# A minibinder against a BadF/BadG/BcrA/BcrD-type ATPase domain

The surface covered by this binder combined a partly hydrophobic helix, an exposed strand and nearby loops, with charged side chains scattered among them. It belonged to a BadF/BadG/BcrA/BcrD-type ATPase domain-containing protein from the Terrabacteria group. All structures and binding outcomes here were computed, and none was measured by experiment.

Target sequence: MSRTGEAGPARASRPPAPVPPDATDVVLAVDGGGSKTDVVAIALDGTIVGHARGPGSNPQTRGWDLAGPILDDVRARVVGELGDRRIRTTHVYLAGLDLHDELVAATAALAHWAEDGGEPHVLDNDLFALLRAGTLSPDAAAVVCGTGINALAVRADGTTARFPAIGDVSGDWGGGAWLGNRALWHAARADDGRGPATALVDAVPAAVGLRSVREVTEAIHFGRLDQRVFNRLCPVLFDVAGAGDVVARSVVARQAEEIVLLAAVALERLGLGGSAAEPVPVVLGGGVLAARHPLLVDGVVGGLAARVPGAVPTWVTDPPVLGAGLAALESVGADDAALERYREAVRSRAFASTTTLIR

Starting binder, 78 residues in three helices: MTVKAIFATLFTLFEDVNDSYLELDDDFDVNDMLEHLREALEEVEKLTGEEREEVGRLMRKHYPMWLERQERLRRARR

Predicted starting complex, target first:
């Protein structure tokens, strides 16, 4: 181990034994996503001492050359507000930390935070922050269905079950981009007679301001529409399914099945949720799930009830930085009043940077 | 902000604008993007000539990498 644990010469001349921890100490919590980074410092009584927001910091999609300096800068803004307060712990939750080697790289990339006492004591995937925004139960699962799809489960003894969740190559099915792709796929097959009739034939081109499925497929093929357009087609799929379209409904039903399967497999691997007498929260988040379309909600709730008798569907509407901060506070023994104070502070704050700075 | 943070902020915003950022709407807020841009540009005004040259070098390093990634994505669509 090459880390130095020794105090420098200045510490040799310091006063007697360190002052015990006090109520002015803080925890740092970081939630880094694809489009934004939140860092919050929270006193042990649950009071927010500092908050800063920066651009997205997903190291998987941007690389550490971009993600590292962004994380450093947003953290530095908050640390600059601490005065003489000490950091008891730092929790870092980032999108894009899916694989062991990615966690190792992230640990190395943030190791320099130790120089001012704030090295991460927890550094892991952003889904843990979502989980803790939904529940502090020591036995729980979370499924996110937004642009992509992922899940995990945790048990009180610290054991976790998780998936690689790095896209189709790792067996993922679903998420907003996937669903939009399926909407176009079915529209294209119906348009040329290979697939069953569907209202998607008209709805998909209309959603992107074109007149036909062929115009859409050609636009994507020639780069006139970026493939990210598939996220825009996801709401179209749901609207058409809501209107009764059998093809669109089959795609929505498959998404519900995949969400249930992820939760069920993660919980089964930990021996949780098998009995209604032993309830376990299943936190549900991400833009596709958060929209709460009735067909998806009914499919997920019904499927969980059938497959995982102990599952308690738990919908998250709070920002993930709430979960990051709650986990950090709990890890240092903060009481329920502190947790609730922090929860109220997050819910009463606008965590959109321009709302707090301009309006 | 450090030179590296200024570069990373500007380049991330450049990537967002060029990558049909509307599909990232879970976290995306155009007001956040504009505020980050405003902040980064204010910091650029404070840089020395040498620091501005370093931002330029980082941009020149990363822009071809971004272009090659965009070309690979275009080929994958065919």

Each variant changed the incumbent, the best binder so far, and was compared with it.

## The first two helices and their connecting loop

The first variant changed aspartate 16 to glutamate in helix 1, where the aspartate formed a salt bridge with target Arg62. Predicted binding was reduced. Glu16 only grazed Arg62 and target Gly34, Ser35 and Gly56, suggesting that the longer side chain fitted poorly in this pose.

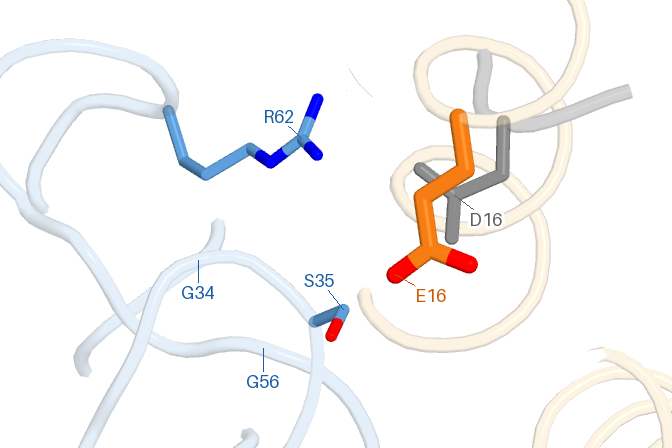
Aspartate 16 to glutamate near target Gly34, Ser35, Gly56 and Arg62, with the old side chain gray, the new one orange and the target blue. Dashes in these pictures mark polar contacts in a single prediction; the text follows the consensus of the predictions, so the two can differ.

The next combined lysine 4 to arginine in helix 1 with asparagine 31 to glutamine and aspartate 32 to asparagine in helix 2. Lys4 had rested on target Pro69 and Asn31 on target Thr354, while Asp32 had paired with target Arg53 and hydrogen-bonded to target Ser353. Predicted affinity fell sharply. The pose shifted, Arg4 gained a salt bridge to target Asp65, and Gln31 lost steady contact. Neutral Asn32 still touched Arg53 but could not form the salt bridge, a plausible cost that was not tested alone.

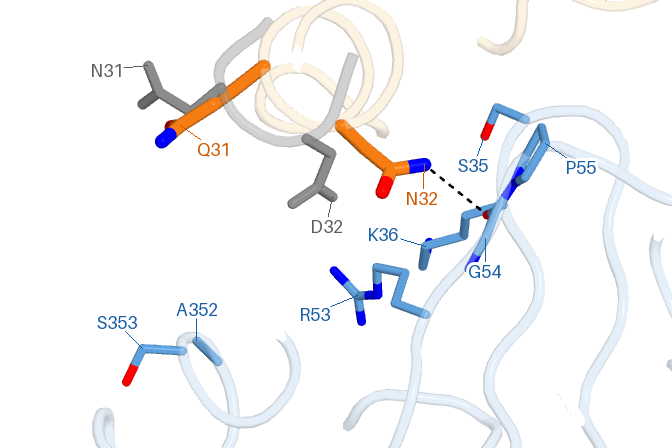
Aspartate 32 to asparagine and asparagine 31 to glutamine near target Lys36, Arg53, Gly54 and Ser353.

In the loop after helix 1, serine 20, which brushed target Arg228, was changed to proline. The modelled interface improved, and this variant became the incumbent. Pro20 lay against target Gln227 and Arg228, and its backbone hydrogen-bonded to target Asn231. Farther along, binder Leu24 and Asp25 reached target Thr147 and Gly34, respectively. Proline restricts backbone rotation and may have favored a loop shape that suited the surface.

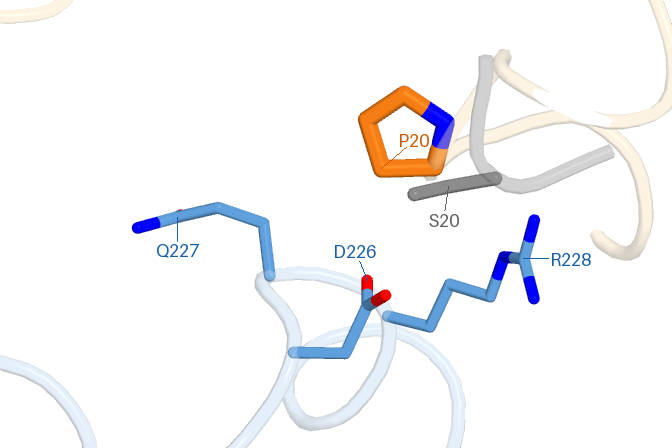
Serine 20 to proline near target Asp226, Gln227 and Arg228, with the old binder laid onto the new pose.

Aspartate 16 to glutamate was then paired with histidine 36 to phenylalanine in helix 2. Asp16 had bridged to target Arg62; His36 had covered target Arg53, Gly54 and Pro55, hydrogen-bonding to the Gly54 backbone. Predicted affinity rose, and both changes were carried forward. In a shifted pose, Glu16 kept the salt bridge and made a backbone hydrogen bond to target Arg228. Phe36 covered the same strand and touched target Lys36. A flat, nonpolar ring probably suited the surface exposed by glycine and proline, although either change could have contributed in this new background.

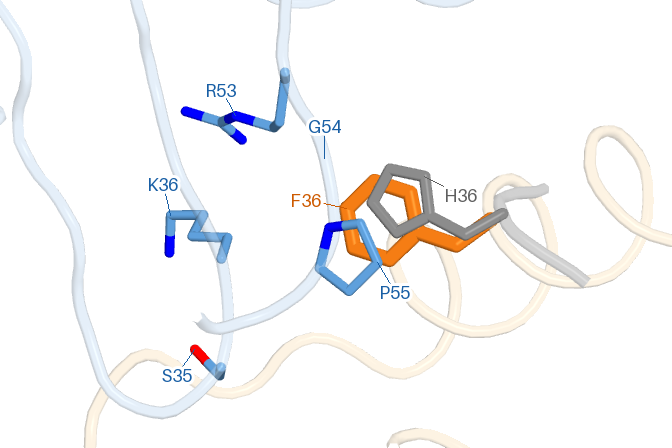
Histidine 36 to phenylalanine near target Lys36, Arg53, Gly54 and Pro55.

Phenylalanine 36 to glutamine came next, with arginine 38 to lysine. Phe36 had lain on the target strand, while Arg38 had no lasting contact. The result was expected to be a weaker binder. Gln36 touched target Gly54 and Pro55 and hydrogen-bonded to the target Arg53 backbone; Lys38 remained unengaged. The hydrogen bond may have been a poor substitute for aromatic packing.

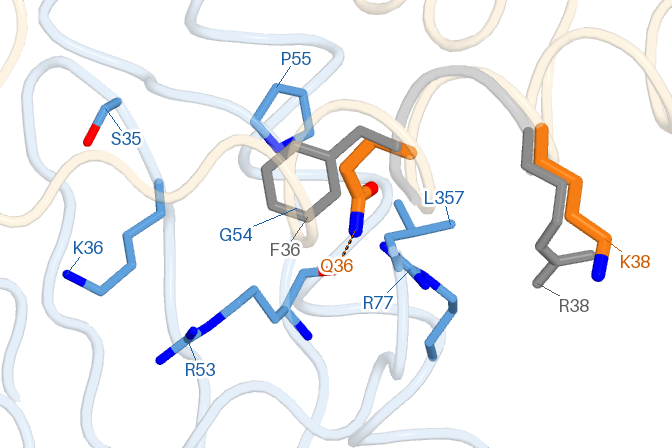
Phenylalanine 36 to glutamine and arginine 38 to lysine, with target Arg53, Gly54, Pro55, Arg77 and Leu357.

Another variant joined glutamate 16 to glutamine with glutamate 35 to alanine in helix 2. The former glutamate had engaged target Arg62 and Arg228, the latter target Leu357. By the model, this variant was less likely to bind. Gln16 retained the backbone bond to Arg228 but lost the salt bridge, and Ala35 merely skimmed target Thr355. Lost charge pairing or lost packing could each have been responsible.

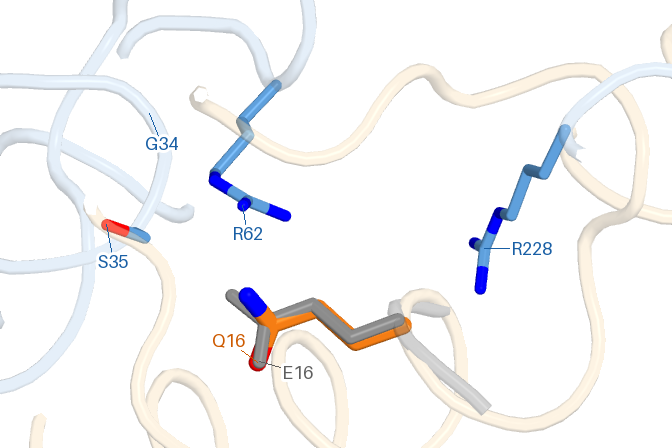
Glutamate 16 to glutamine near target Gly34, Ser35, Arg62 and Arg228.

## Contacts around target Asp226 and Gln227

At the end of helix 3, binder arginine 77 was changed to tyrosine. The arginine had only lightly touched target Ile220, His221 and Gln227. Predicted binding was essentially unchanged, and the incumbent stayed. Tyr77 settled against Gln227, but this peripheral contact apparently added little.

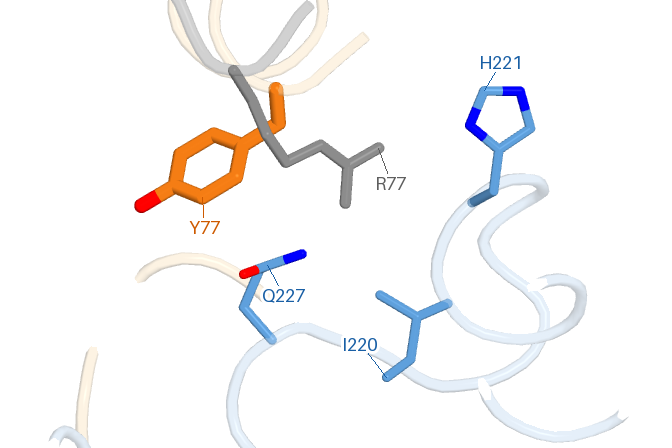
Arginine 77 to tyrosine near target Ile220, His221 and Gln227.

Proline 20, by now resting on target Asp226, was changed to valine. The modelled interface deteriorated. Val20 also touched Asp226, so the contacts offered no explanation. Since proline outperformed both serine and valine, its backbone constraint was the likelier advantage.

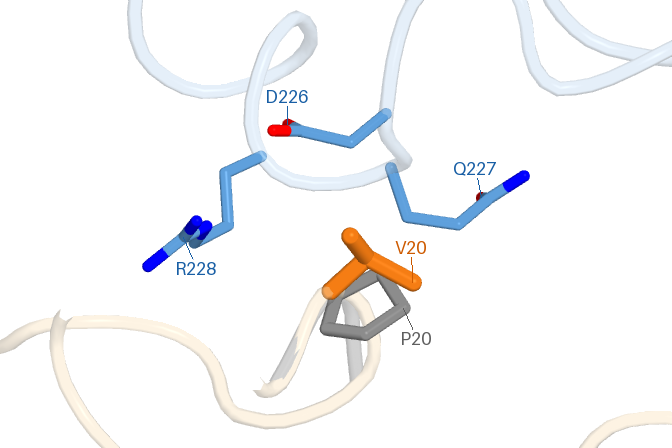
Proline 20 to valine near target Asp226, Gln227 and Arg228.

Phenylalanine 11 to tyrosine, tyrosine 21 to glutamate and arginine 77 to glutamine were tried together. Phe11 in helix 1 had packed against target Leu66, Tyr21 in the loop against target Gln227, and binder Arg77 had brushed the Gln227 region. Predicted affinity fell. Tyr11 stayed on Leu66, Glu21 scarcely reached Gln227, and Gln77 had no steady partner. Losing the ring at 21 or adding a hydroxyl beside leucine may have been costly.

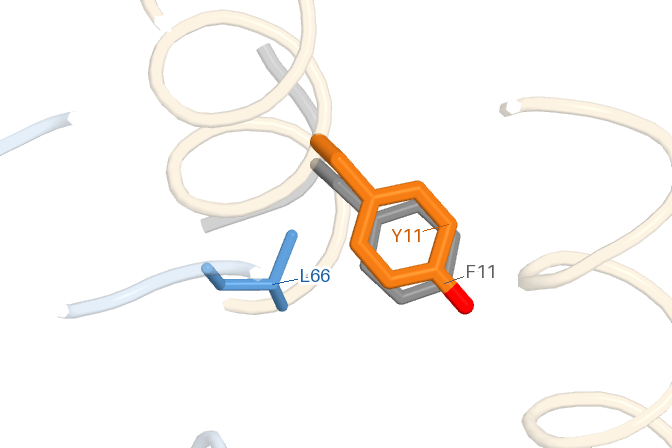
Phenylalanine 11 to tyrosine beside target Leu66.

## Around target Arg62, Arg53 and the neighboring loops

The following variant changed glutamate 15 to methionine, aspartate 32 to glutamate and proline 64 to glutamate. Glu15 in helix 1 had formed a salt bridge with target Arg62 and a backbone bond with target Arg228. Asp32 had paired with target Arg53, while Pro64 in helix 3 had no stable contact. Predicted binding was improved, and all three changes entered the incumbent. Met15 touched the target only lightly, Glu32 preserved the Arg53 bridge, and Glu64 stayed free. Binder Leu22 newly packed against target Thr61 and Arg62, and binder Thr12 exchanged Arg62 for target Ile70. This repacking may have helped, but no single change could be credited.

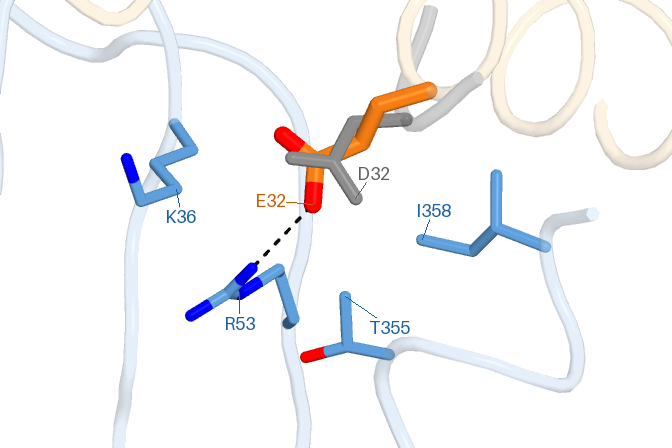
Aspartate 32 to glutamate near target Lys36, Arg53, Thr355 and Ile358.

Methionine 15 to leucine, glutamate 16 to aspartate and leucine 24 to tyrosine followed. Met15 had grazed target Thr61, Leu66 and Arg228; Glu16 had engaged target Arg62 and Arg228; Leu24 had touched Arg228 and bonded through its backbone to target Thr147. Predicted binding was reduced. Leu15 and Asp16 both contacted Arg62, and Tyr24 spread across target Thr147, Gly176, Asn231, Cys234 and Val288. However, position 16 lost its bond to Arg228, binder Pro20 left target Asp226, and binder Leu22 left Thr61 and Arg62. These losses may have outweighed the tyrosine's broader contact.

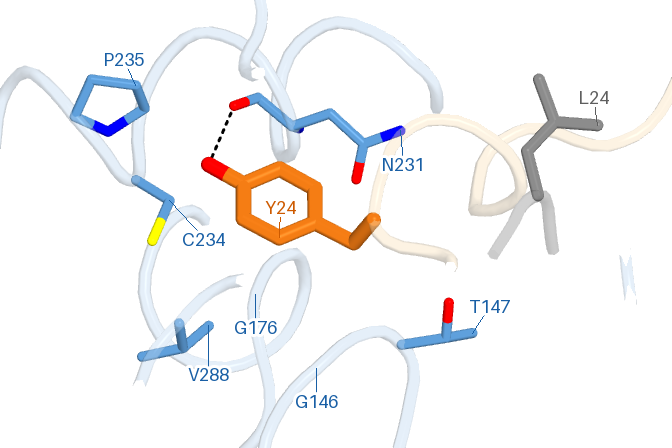
Leucine 24 to tyrosine near target Thr147, Gly176, Asn231, Cys234 and Val288, with the old binder laid onto the new pose.

In helix 2, glutamate 39, now only faintly touching target Arg77, was changed to lysine. Predicted affinity held about level, and the change was not kept. Lys39 found no steady partner, suggesting that charge mattered little at this edge.

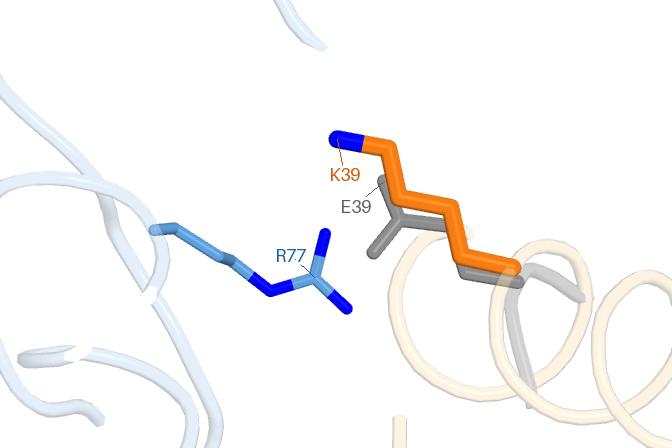
Glutamate 39 to lysine near target Arg77.

Phenylalanine 28, a loop residue in marginal contact with target Ser35, was changed to glutamate. This variant was expected to be a much weaker binder. Glu28 made no lasting contact, and the Glu16 salt bridge disappeared, although binder Asp19 paired with target Arg62 instead. Binder Pro20 lost target Asp226, and binder Leu22 lost target Thr61. Such distant effects suggested that the phenylalanine had supported the loop's shape.

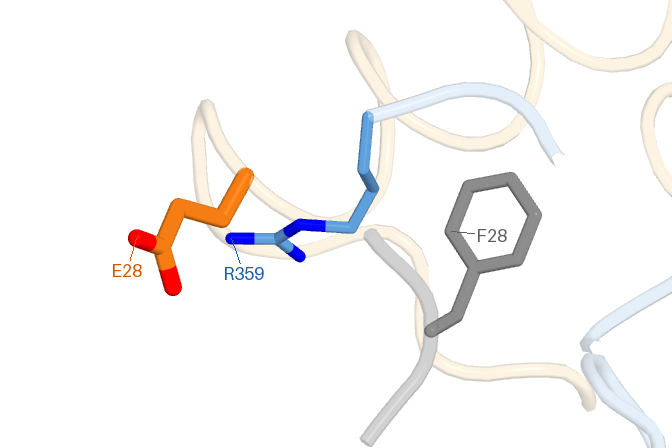
Phenylalanine 28 to glutamate with target Arg359, the old binder laid onto the new pose.

Leucine 24, which lay against target Arg228 and bonded to target Thr147, was changed to methionine. The modelled interface was neither clearly better nor worse, so leucine remained. Met24 lost the Arg228 packing but kept the backbone bond, perhaps the more important interaction.

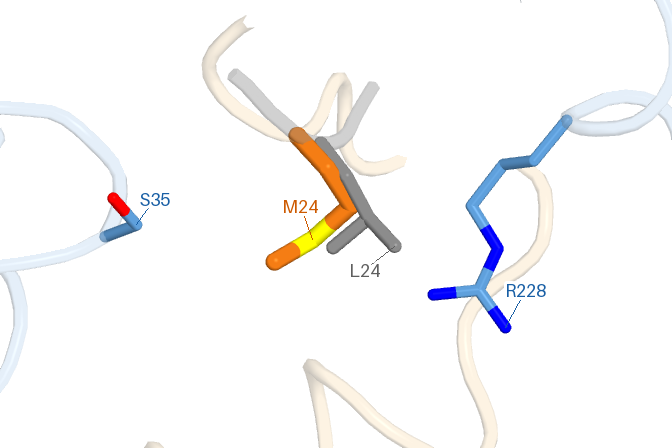
Leucine 24 to methionine near target Ser35 and Arg228.

## The whole interface

The best design carried Met15, Glu16, Pro20, Glu32, Phe36 and Glu64. Its predicted binding was greatly improved over the start, and its interface was modelled with confidence.

Final binder: MTVKAIFATLFTLFMEVNDPYLELDDDFDVNEMLEFLREALEEVEKLTGEEREEVGRLMRKHYEMWLERQERLRRARR

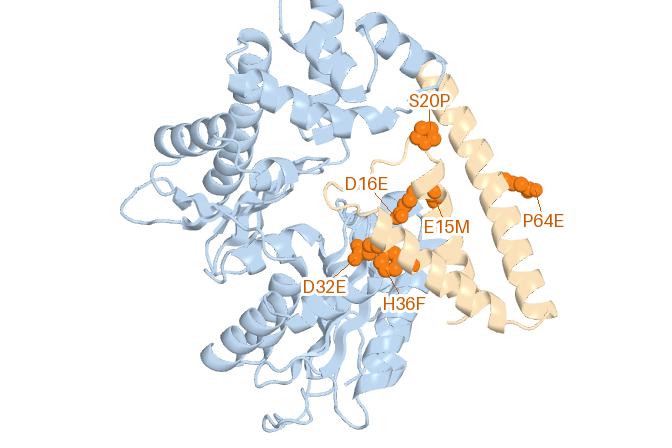
The final complex, with the target pale blue, the binder pale orange and side chains differing from the start as orange spheres.

The predictions favored acids at binder positions 16 and 32, facing target Arg62 and Arg53, and an aromatic ring at 36 over target Gly54 and Pro55. Glutamate served at 16 only in company with other changes. Binder Phe7, Ala8, Phe11 and Thr12 covered the nonpolar patch of target Leu66, Pro69 and Ile70, though none was tested alone.

In the loop, the predictions favored proline at 20 and phenylalanine at 28, and accepted leucine or methionine at 24. Binder Asp25, Asp26 and Asp27, never varied, supplied polar contacts to target Gly34, Ser35, Lys36, Thr147 and Gly287. Changes at binder positions 39 and 77 offered little. The modelled results argued against variants that neutralized the acid at 16 or 32, placed glutamine at 36, removed the proline at 20 or, especially, put an acid in place of Phe28.